# Designing a minibinder against TsaE

The target is tRNA threonylcarbamoyladenosine biosynthesis protein TsaE from Planctomycetota, part of a bacterial tRNA modification pathway.

Target sequence: MAPSSRCSRGDGSMTGRDPSPTAATVIVTIADEAALGPLARALAATLPARAFLALDGDLGAGKTTFVKALAAAAGIDPAEVVSPTFGLVHVHPLPDGHRAERLVHADLYRLAGCDDLFELGWEELTAAPGWVAAEWSKRIKPALPADRLDILLEVESETARRASFTGRGAALAPLLTALRALPGASSG

The site includes a loop bearing T85, F86 and G87, a strand from V89 to H92, and a second loop from Y109 to A112. Nearby helices supply acidic E80, D116, E119 and E124, and nonpolar F118, L120 and L125.

The starting binder has 90 residues: MSESERERRRERRRRNSYEPIPGQEDLFLFLEDMDDEHPEKYIDVKPSQLDKRVEEGVEAFEEHKKKNNGKPELSRERIRRLLRIVLRRP

This is the structural model for those sequences.
């Protein structure tokens, strides 16, 4: 019998080996849009050179605003960062000398599933060095990299959001440590 | 949205676009213009209307390219597949 099939890519741990690193979660309360600055700077300072950010939350939860804040913290003009809409993917080069070469910003809301990823050139985009920030990432859940940062944004009030960060993989440990040091952080 | 704001949006999107298949960005920029001019016709299309809207979109894009003394770099079938992704109600 063949091994189980997966959507477009599967990286699951195999029986008889050490398990993959466990996930750890930090929850940060974002009191208003201005509070995104310190959070975004902590992320930009601690993300590894290659990172996948799986960003989810309801419409209006602040996903694109979050990507904009991260981009600004990494030296991209925040005015350049808008929802990709029909283009589905935008690529922003990061400044010379930055450890990540580029920020790939994807909005996957319209995808039905992983089969649509071929039309985007997803393998080439995600194989290159740099950061990927994918909004509505649950649309391609089986194809998400095992090593990634899951970010769930939830509305708490008119101005406040709750951000739940789940780091998967050892390279994200410094990021989680930095997040735990922020005001309003707690363990999940 | 003013025409100058729309043009700045197009320039920004061209600067940041990713085009794994030549001609994709032309199609997506065309759809942004059509969505601006005809809201509710091309976005969030219910399943019963999707085939019709996809074919209308193919024809409109081909006519757009013809009016600019060209033709699509994408095949008709590729245009259909991309439109099925971007027009459907999620």
């Amino acid at each position: 019998m063949a091994p189980s099939s997966r959507c477009s890519r599967g990286d699951g741990s195999m029986t008889g080996r050490d398990p993959s690193p466990t996930a750890a979660t930090v929850i940060v309360t974002i009191a208003d849009e201005a509070a995104l600055g310190p959070l975004a700077r902590a992320l930009a300072a601690t993300l590894p050179a290659r990172a996948f950010l799986a960003l989810d939350g309801d419409l209006g939860a602040g996903k694109t605003t979050f990507v904009k804040a991260l981009a600004a913290a990494a030296g991209i003009d925040p005015a350049e960062v808008v929802s990709p809409t029909f283009g589905l993917v935008h690529v922003h080069p990061l400044p010379d000398g930055h450890r990540a070469e580029r920020l790939v910003h994807a909005d996957l809301y319209r995808l039905a599933g992983c089969d649509d990823l071929f039309e985007l050139g997803w393998e080439e985009l995600t194989a290159a060095p740099g950061w990927v920030a994918a909004e509505w990432s649950k649309r391609i859940k089986p194809a998400l990299p095992a090593d990634r940062l899951d970010i769930l944004l939830e509305v708490e009030s008119e101005t406040a959001r709750r951000a739940s960060f789940t780091g998967r993989g050892a390279a994200l440990a410094p990021l989680l440590t930095a997040l735990r040091a922020l005001p309003g952080a707690s363990s999940g | 949205m003013s025409e100058s704001e729309r043009e700045r949006r197009r320039e920004r999107r061209r600067r940041n676009s990713y085009e794994p298949i030549p001609g994709q960005e032309d199609l997506f920029l065309f759809l942004e213009d059509m969505d601006d001019e005809h809201p509710e016709k091309y976005i969030d299309v219910k399943p019963s209307q999707l085939d019709k809207r996809v074919e209308e979109g193919v024809e409109a894009f081909e006519e757009h390219k013809k009016k600019n003394n060209g033709k699509p770099e994408l095949s008709r079938e590729r245009i259909r597949r991309l439109l099925r992704i971007v027009l459907r109600r999620p």

Every structure and binding effect described here comes from computation, and none is measured. Each round mutates the running best, initially the starting binder, and is compared with it.

## Round 1: R88M

Binder R88, in the terminal loop, forms a salt bridge with target D116, lies against A112 and hydrogen-bonds with R110. Is R88M predicted to bind less or more avidly than the running best?

Prediction: Less avidly, so it is set aside.

Methionine only grazes target R110. It has a long side chain but no charge to pair with D116, which probably contributes to the loss.

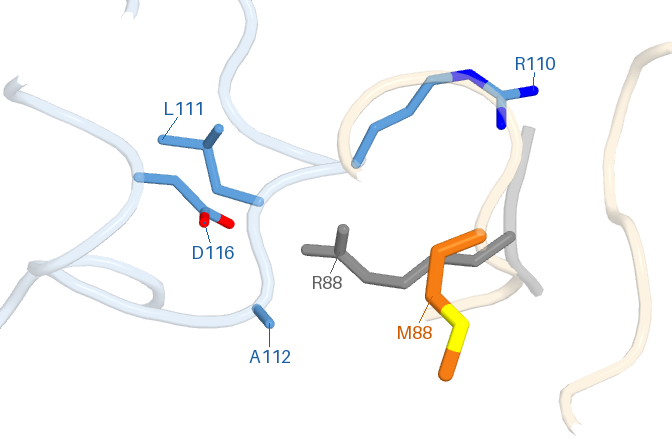
R88M beside target R110, L111, A112 and D116, with the old side chain gray, the new one orange and target residues blue. In every panel, a dashed line is a polar contact in that particular model; the text goes by what most predictions agree on, which may be fewer bonds.

## Round 2: D44R

Binder D44, a loop residue, makes a salt bridge with target R110. Does D44R reduce the predicted affinity?

Prediction: Yes, affinity seems to fall sharply, and the mutation is dropped.

The variant has no reliable bound structure to inspect. A plausible cause is that reversing the charge turns attraction to R110 into repulsion.

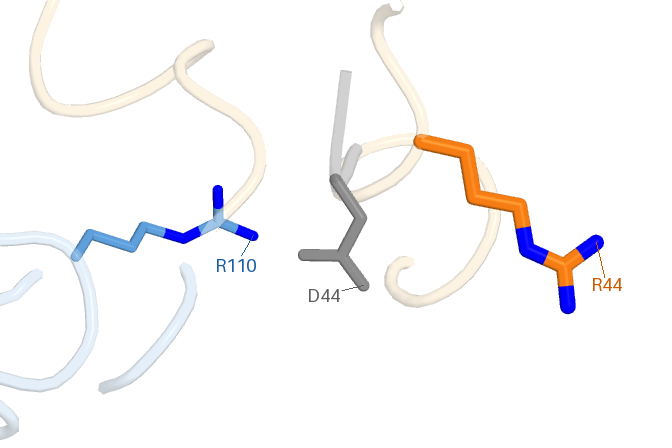
D44R with target R110.

## Round 3: R12Q/E32L

Binder R12, in helix 1, rests on target E80 and V82. Binder E32, in helix 2, hydrogen-bonds to target T85 and leans on F86. What is the computed outcome of R12Q/E32L?

Prediction: A reduction in binding. Neither mutation is kept.

Q12 bonds to the backbone of target A79 instead, while L32 keeps the F86 contact but cannot bond to T85. Binder N16 also loses side-chain bonds with target E80 and H92. Either mutation could be responsible.

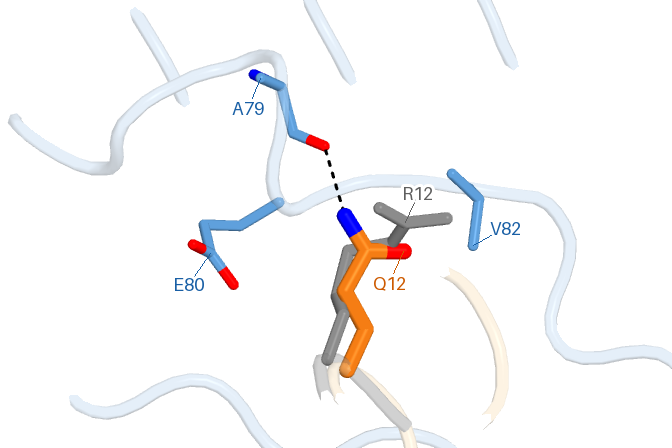
R12Q near target A79, E80 and V82.

## Round 4: L87F

Binder L87, in helix 4, just brushes target R110. Suppose we swap in L87F: would that be a predicted upgrade?

Prediction: No, more of a wash. Leucine stays.

Phenylalanine makes the same faint contact, and a few packing contacts change elsewhere. This peripheral position appears to tolerate another hydrophobic residue without profiting from it.

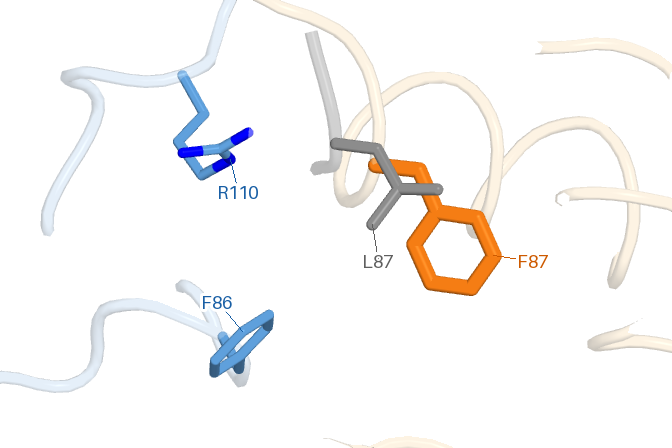
L87F near target F86 and R110.

## Round 5: L87R

L87R puts a positive charge at the same binder position, on the fringe of target R110. Does the modelled variant gain or lose affinity?

Prediction: It loses affinity and is discarded.

Its placement on the target is uncertain. Since leucine and phenylalanine fare alike, the trouble may be a positive charge near R110, or the loss of nonpolar packing within the binder.

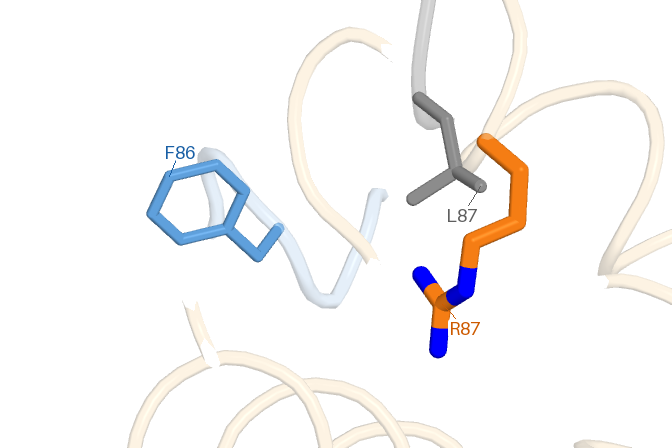
L87R near target F86.

## Round 6: F28Y

Binder F28, in helix 2, lies against target F86 and G87. What happens to predicted binding if we go with F28Y?

Prediction: It is roughly unchanged, and phenylalanine is retained.

Tyrosine covers the same residues, and binder Q24 gains a hydrogen bond to the backbone of target E119. The shared aromatic ring probably does the work, with the hydroxyl adding little.

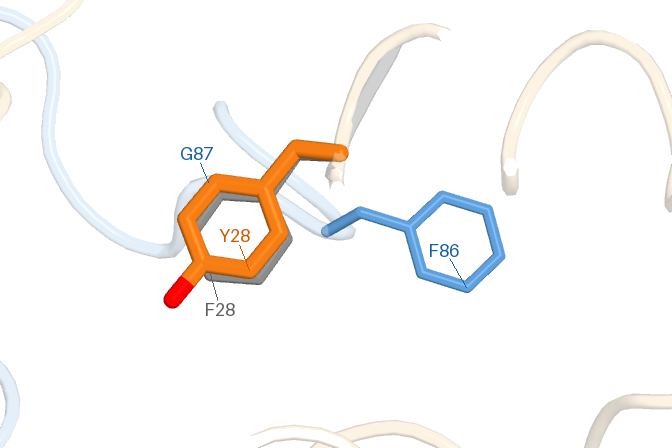
F28Y with target F86 and G87.

## Round 7: I43N

Binder I43, in a loop, packs against target F86 and R110. Should we expect I43N to bind less or more avidly?

Prediction: More avidly. It becomes the running best.

N43 touches those residues only lightly, and the binder shifts. Binder S17 now bonds to target E80, Y18 rests on H90, and E19 takes over from N16 in backbone pairing with V91. A small polar residue may sit more comfortably beside charged R110, but the local contacts do not explain the gain.

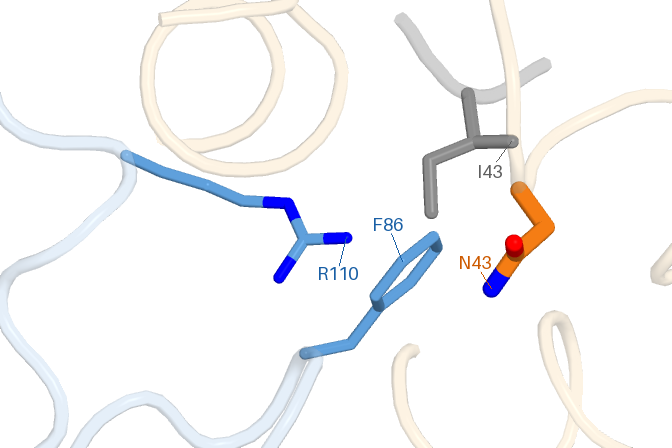
I43N with target F86 and R110.

## Round 8: L82H

Binder L82, in helix 4, packs against target E119. Does L82H lower the computed affinity?

Prediction: Yes, it seems to drop steeply. Leucine remains.

No dependable bound arrangement emerges. A rigid, polar ring may fit poorly where leucine helps seat the helix.

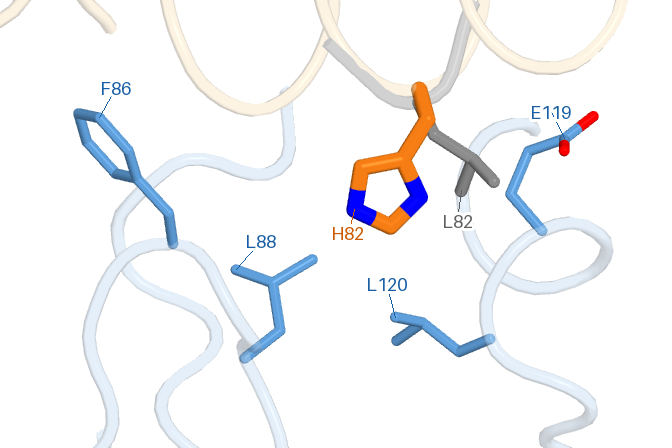
L82H among target F86, L88, E119 and L120.

## Round 9: P20I/L82F

In the running best, binder loop residue P20 skims target V89 and V91, while L82 meets target E119. What is the predicted outcome of P20I/L82F?

Prediction: A large reduction in binding, so both are left behind.

The binder moves, with I20 lying on target G121 and L125 and F82 scarcely reaching E119 and L120. Together with L82H, this suggests that rings suit position 82 poorly, though losing proline's rigidity could also matter.

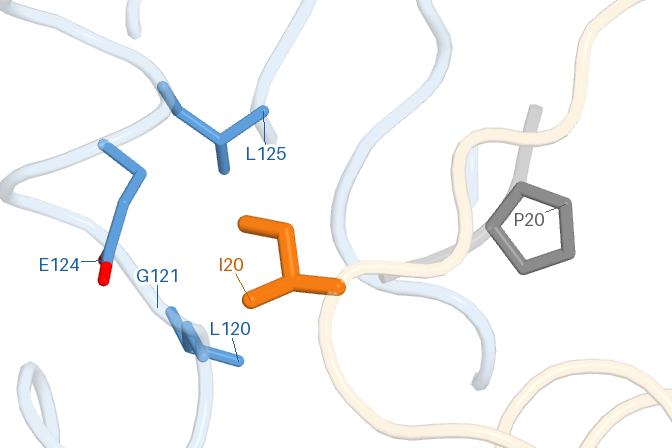
P20I near target L120, G121, E124 and L125, with the old binder superimposed on the new pose.

## Round 10: S17N

Binder S17, in the loop after helix 1, touches and hydrogen-bonds to target E80. Would S17N be an upgrade for modelled binding?

Prediction: No, a major downgrade. Serine stays.

N17 finds no lasting contact. The binder repositions, losing the backbone pairing of its E19 with target V91 and the packing of I21 and P22. The larger amide may disturb how this loop lies along the strand.

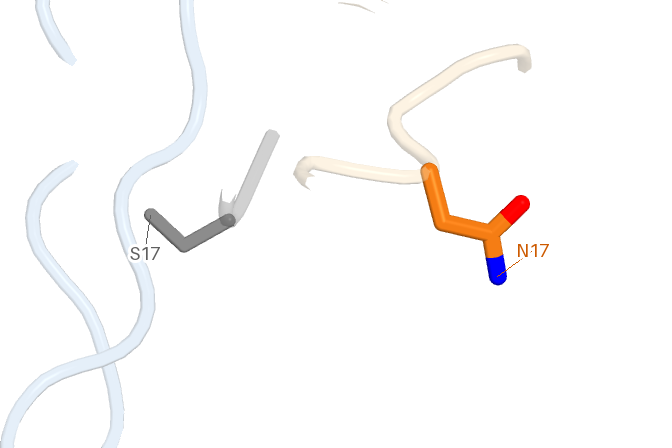
S17N with the old binder superimposed on the new pose and no target residue near enough to draw.

## Round 11: I21L/P22M

In the same binder loop, I21 sits on target V89 and L120, and P22 on target L125. Is I21L/P22M expected to gain or lose affinity?

Prediction: It loses affinity, and the pair is not adopted.

The binder shifts so that L21 meets L125, while M22 has no stable contact. Replacing a branched isoleucine and a proline may loosen the loop, but their effects cannot be separated here.

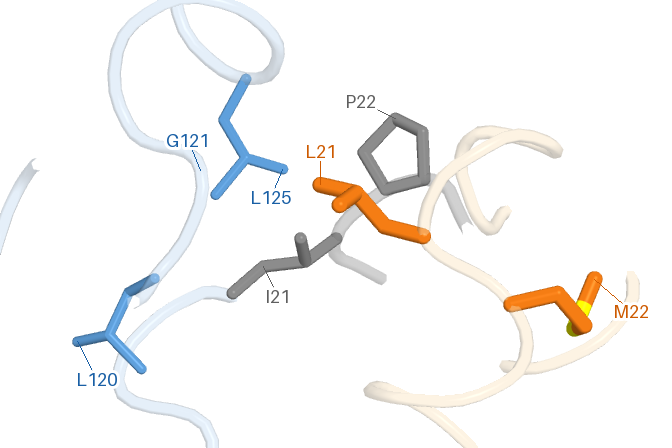
I21L/P22M near target L120, G121 and L125, with the old binder superimposed on the new pose.

## Round 12: L31Q/R88N

Binder L31, in helix 2, grazes target F86, while binder R88 touches target A112 and pairs with D116. What happens to computed binding with L31Q/R88N?

Prediction: It gets much weaker. The running best stands.

In a shifted arrangement, Q31 contacts target G87 and bonds to the V89 backbone, and N88 hydrogen-bonds with R110. New hydrogen bonds evidently do not guarantee a better design. As with R88M, the charge facing D116 is gone, although L31Q may share the blame.

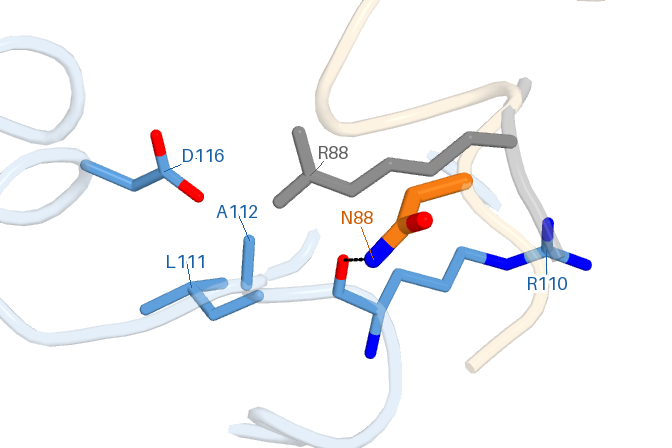
R88N with target R110, L111, A112 and D116.

## Round 13: P22S

Binder loop residue P22 rests on target L125. Is P22S alone predicted to bind less or more avidly?

Prediction: Less avidly, so proline is kept.

Like methionine earlier, serine holds no steady contact, and binder Y18 moves onto target V91 and L125. The two results suggest that proline's ring helps shape this loop.

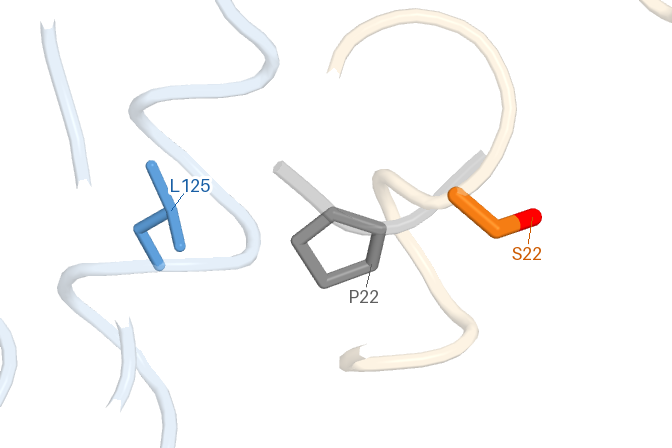
P22S with target L125.

## Round 14: R13S/I21F

Binder R13, in helix 1, has no persistent target contact in the running best. Binder loop residue I21 lies on target V89 and L120. Does R13S/I21F reduce the predicted affinity?

Prediction: No, affinity seems to increase. This variant becomes the running best.

S13 likewise makes no lasting contact, while F21 settles on target F118 and E119. The binder shifts, returning its R12 to target V82 and its N16 to E80, and giving up the S17, Y18 and E19 contacts gained in round 7. An aromatic ring reaching F118 is a plausible benefit, but neither mutation is tested alone.

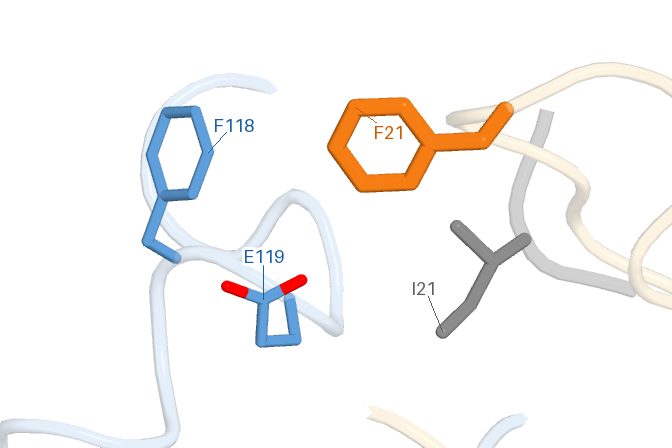
I21F with target F118 and E119, with the old binder superimposed on the new pose.

## Round 15: E32D/Y42H

Binder E32 bonds to target T85 and packs against F86, which binder loop residue Y42 touches faintly. What binding outcome is expected for E32D/Y42H?

Prediction: A large reduction. Neither is carried forward.

D32 loses the T85 bond and hardly reaches F86, H42 has no steady contact, and binder N16 loses its bond to target H92. Aspartate may be too short, much as leucine lacks the polar tip, but both substitutions at position 32 come with another mutation.

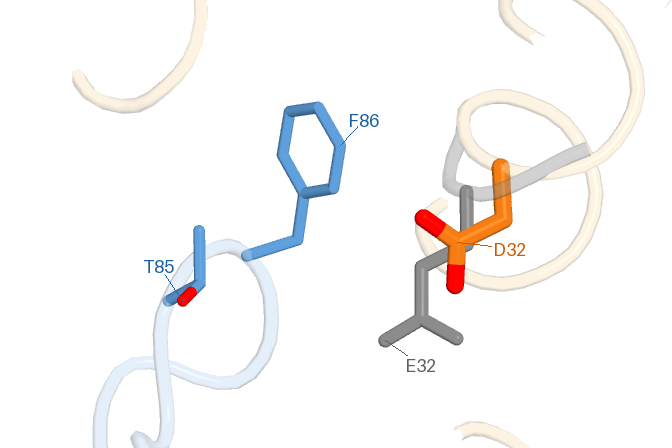
E32D with target T85 and F86.

## The final design

The overall best is the round 14 variant, carrying R13S/I21F/I43N. It is predicted to bind far better than the start, with a confidently modelled interface.

Final sequence: MSESERERRRERSRRNSYEPFPGQEDLFLFLEDMDDEHPEKYNDVKPSQLDKRVEEGVEAFEEHKKKNNGKPELSRERIRRLLRIVLRRP

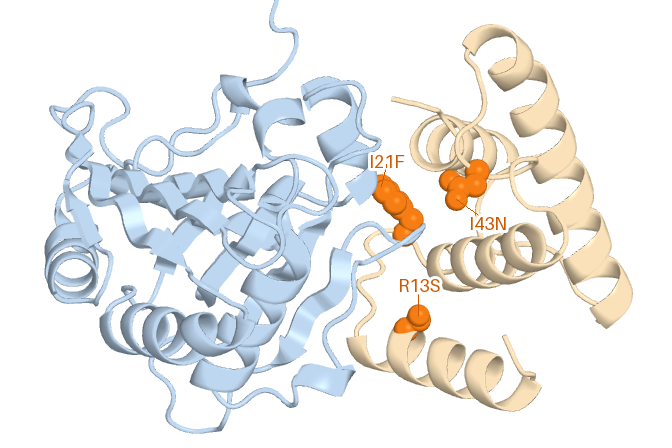
The final complex, with the target pale blue, the binder pale orange and side chains that differ from the start as orange spheres.

## What this target wants from a binder

The predictions favor surrounding target F86 with binder F28, L31, E32, D35 and V86. Either phenylalanine or tyrosine serves at 28, and glutamate appears to have the reach and polarity for target T85. At 43 they favor asparagine over isoleucine; in the final model it touches F86 and hydrogen-bonds to R110.

They also favor complementary charge, with binder R15 facing target E80, and R78 and R81 facing E119. Aspartate is preferred to arginine at 44, and arginine to methionine at 88, although neither position's original salt bridge appears in the final model.

Along the target strand, binder N16 supplies hydrogen bonds to E80, V91 and H92. The following loop offers ring-shaped side chains, Y18, P20 and F21, to the patch around target F118, L120 and L125, apparently supported by serine at 17 and proline at 22.

The predictions argue against positive charge at binder positions 44 and 87 near target R110, against replacing P22 or enlarging S17, and against histidine, and possibly other rings, in place of L82.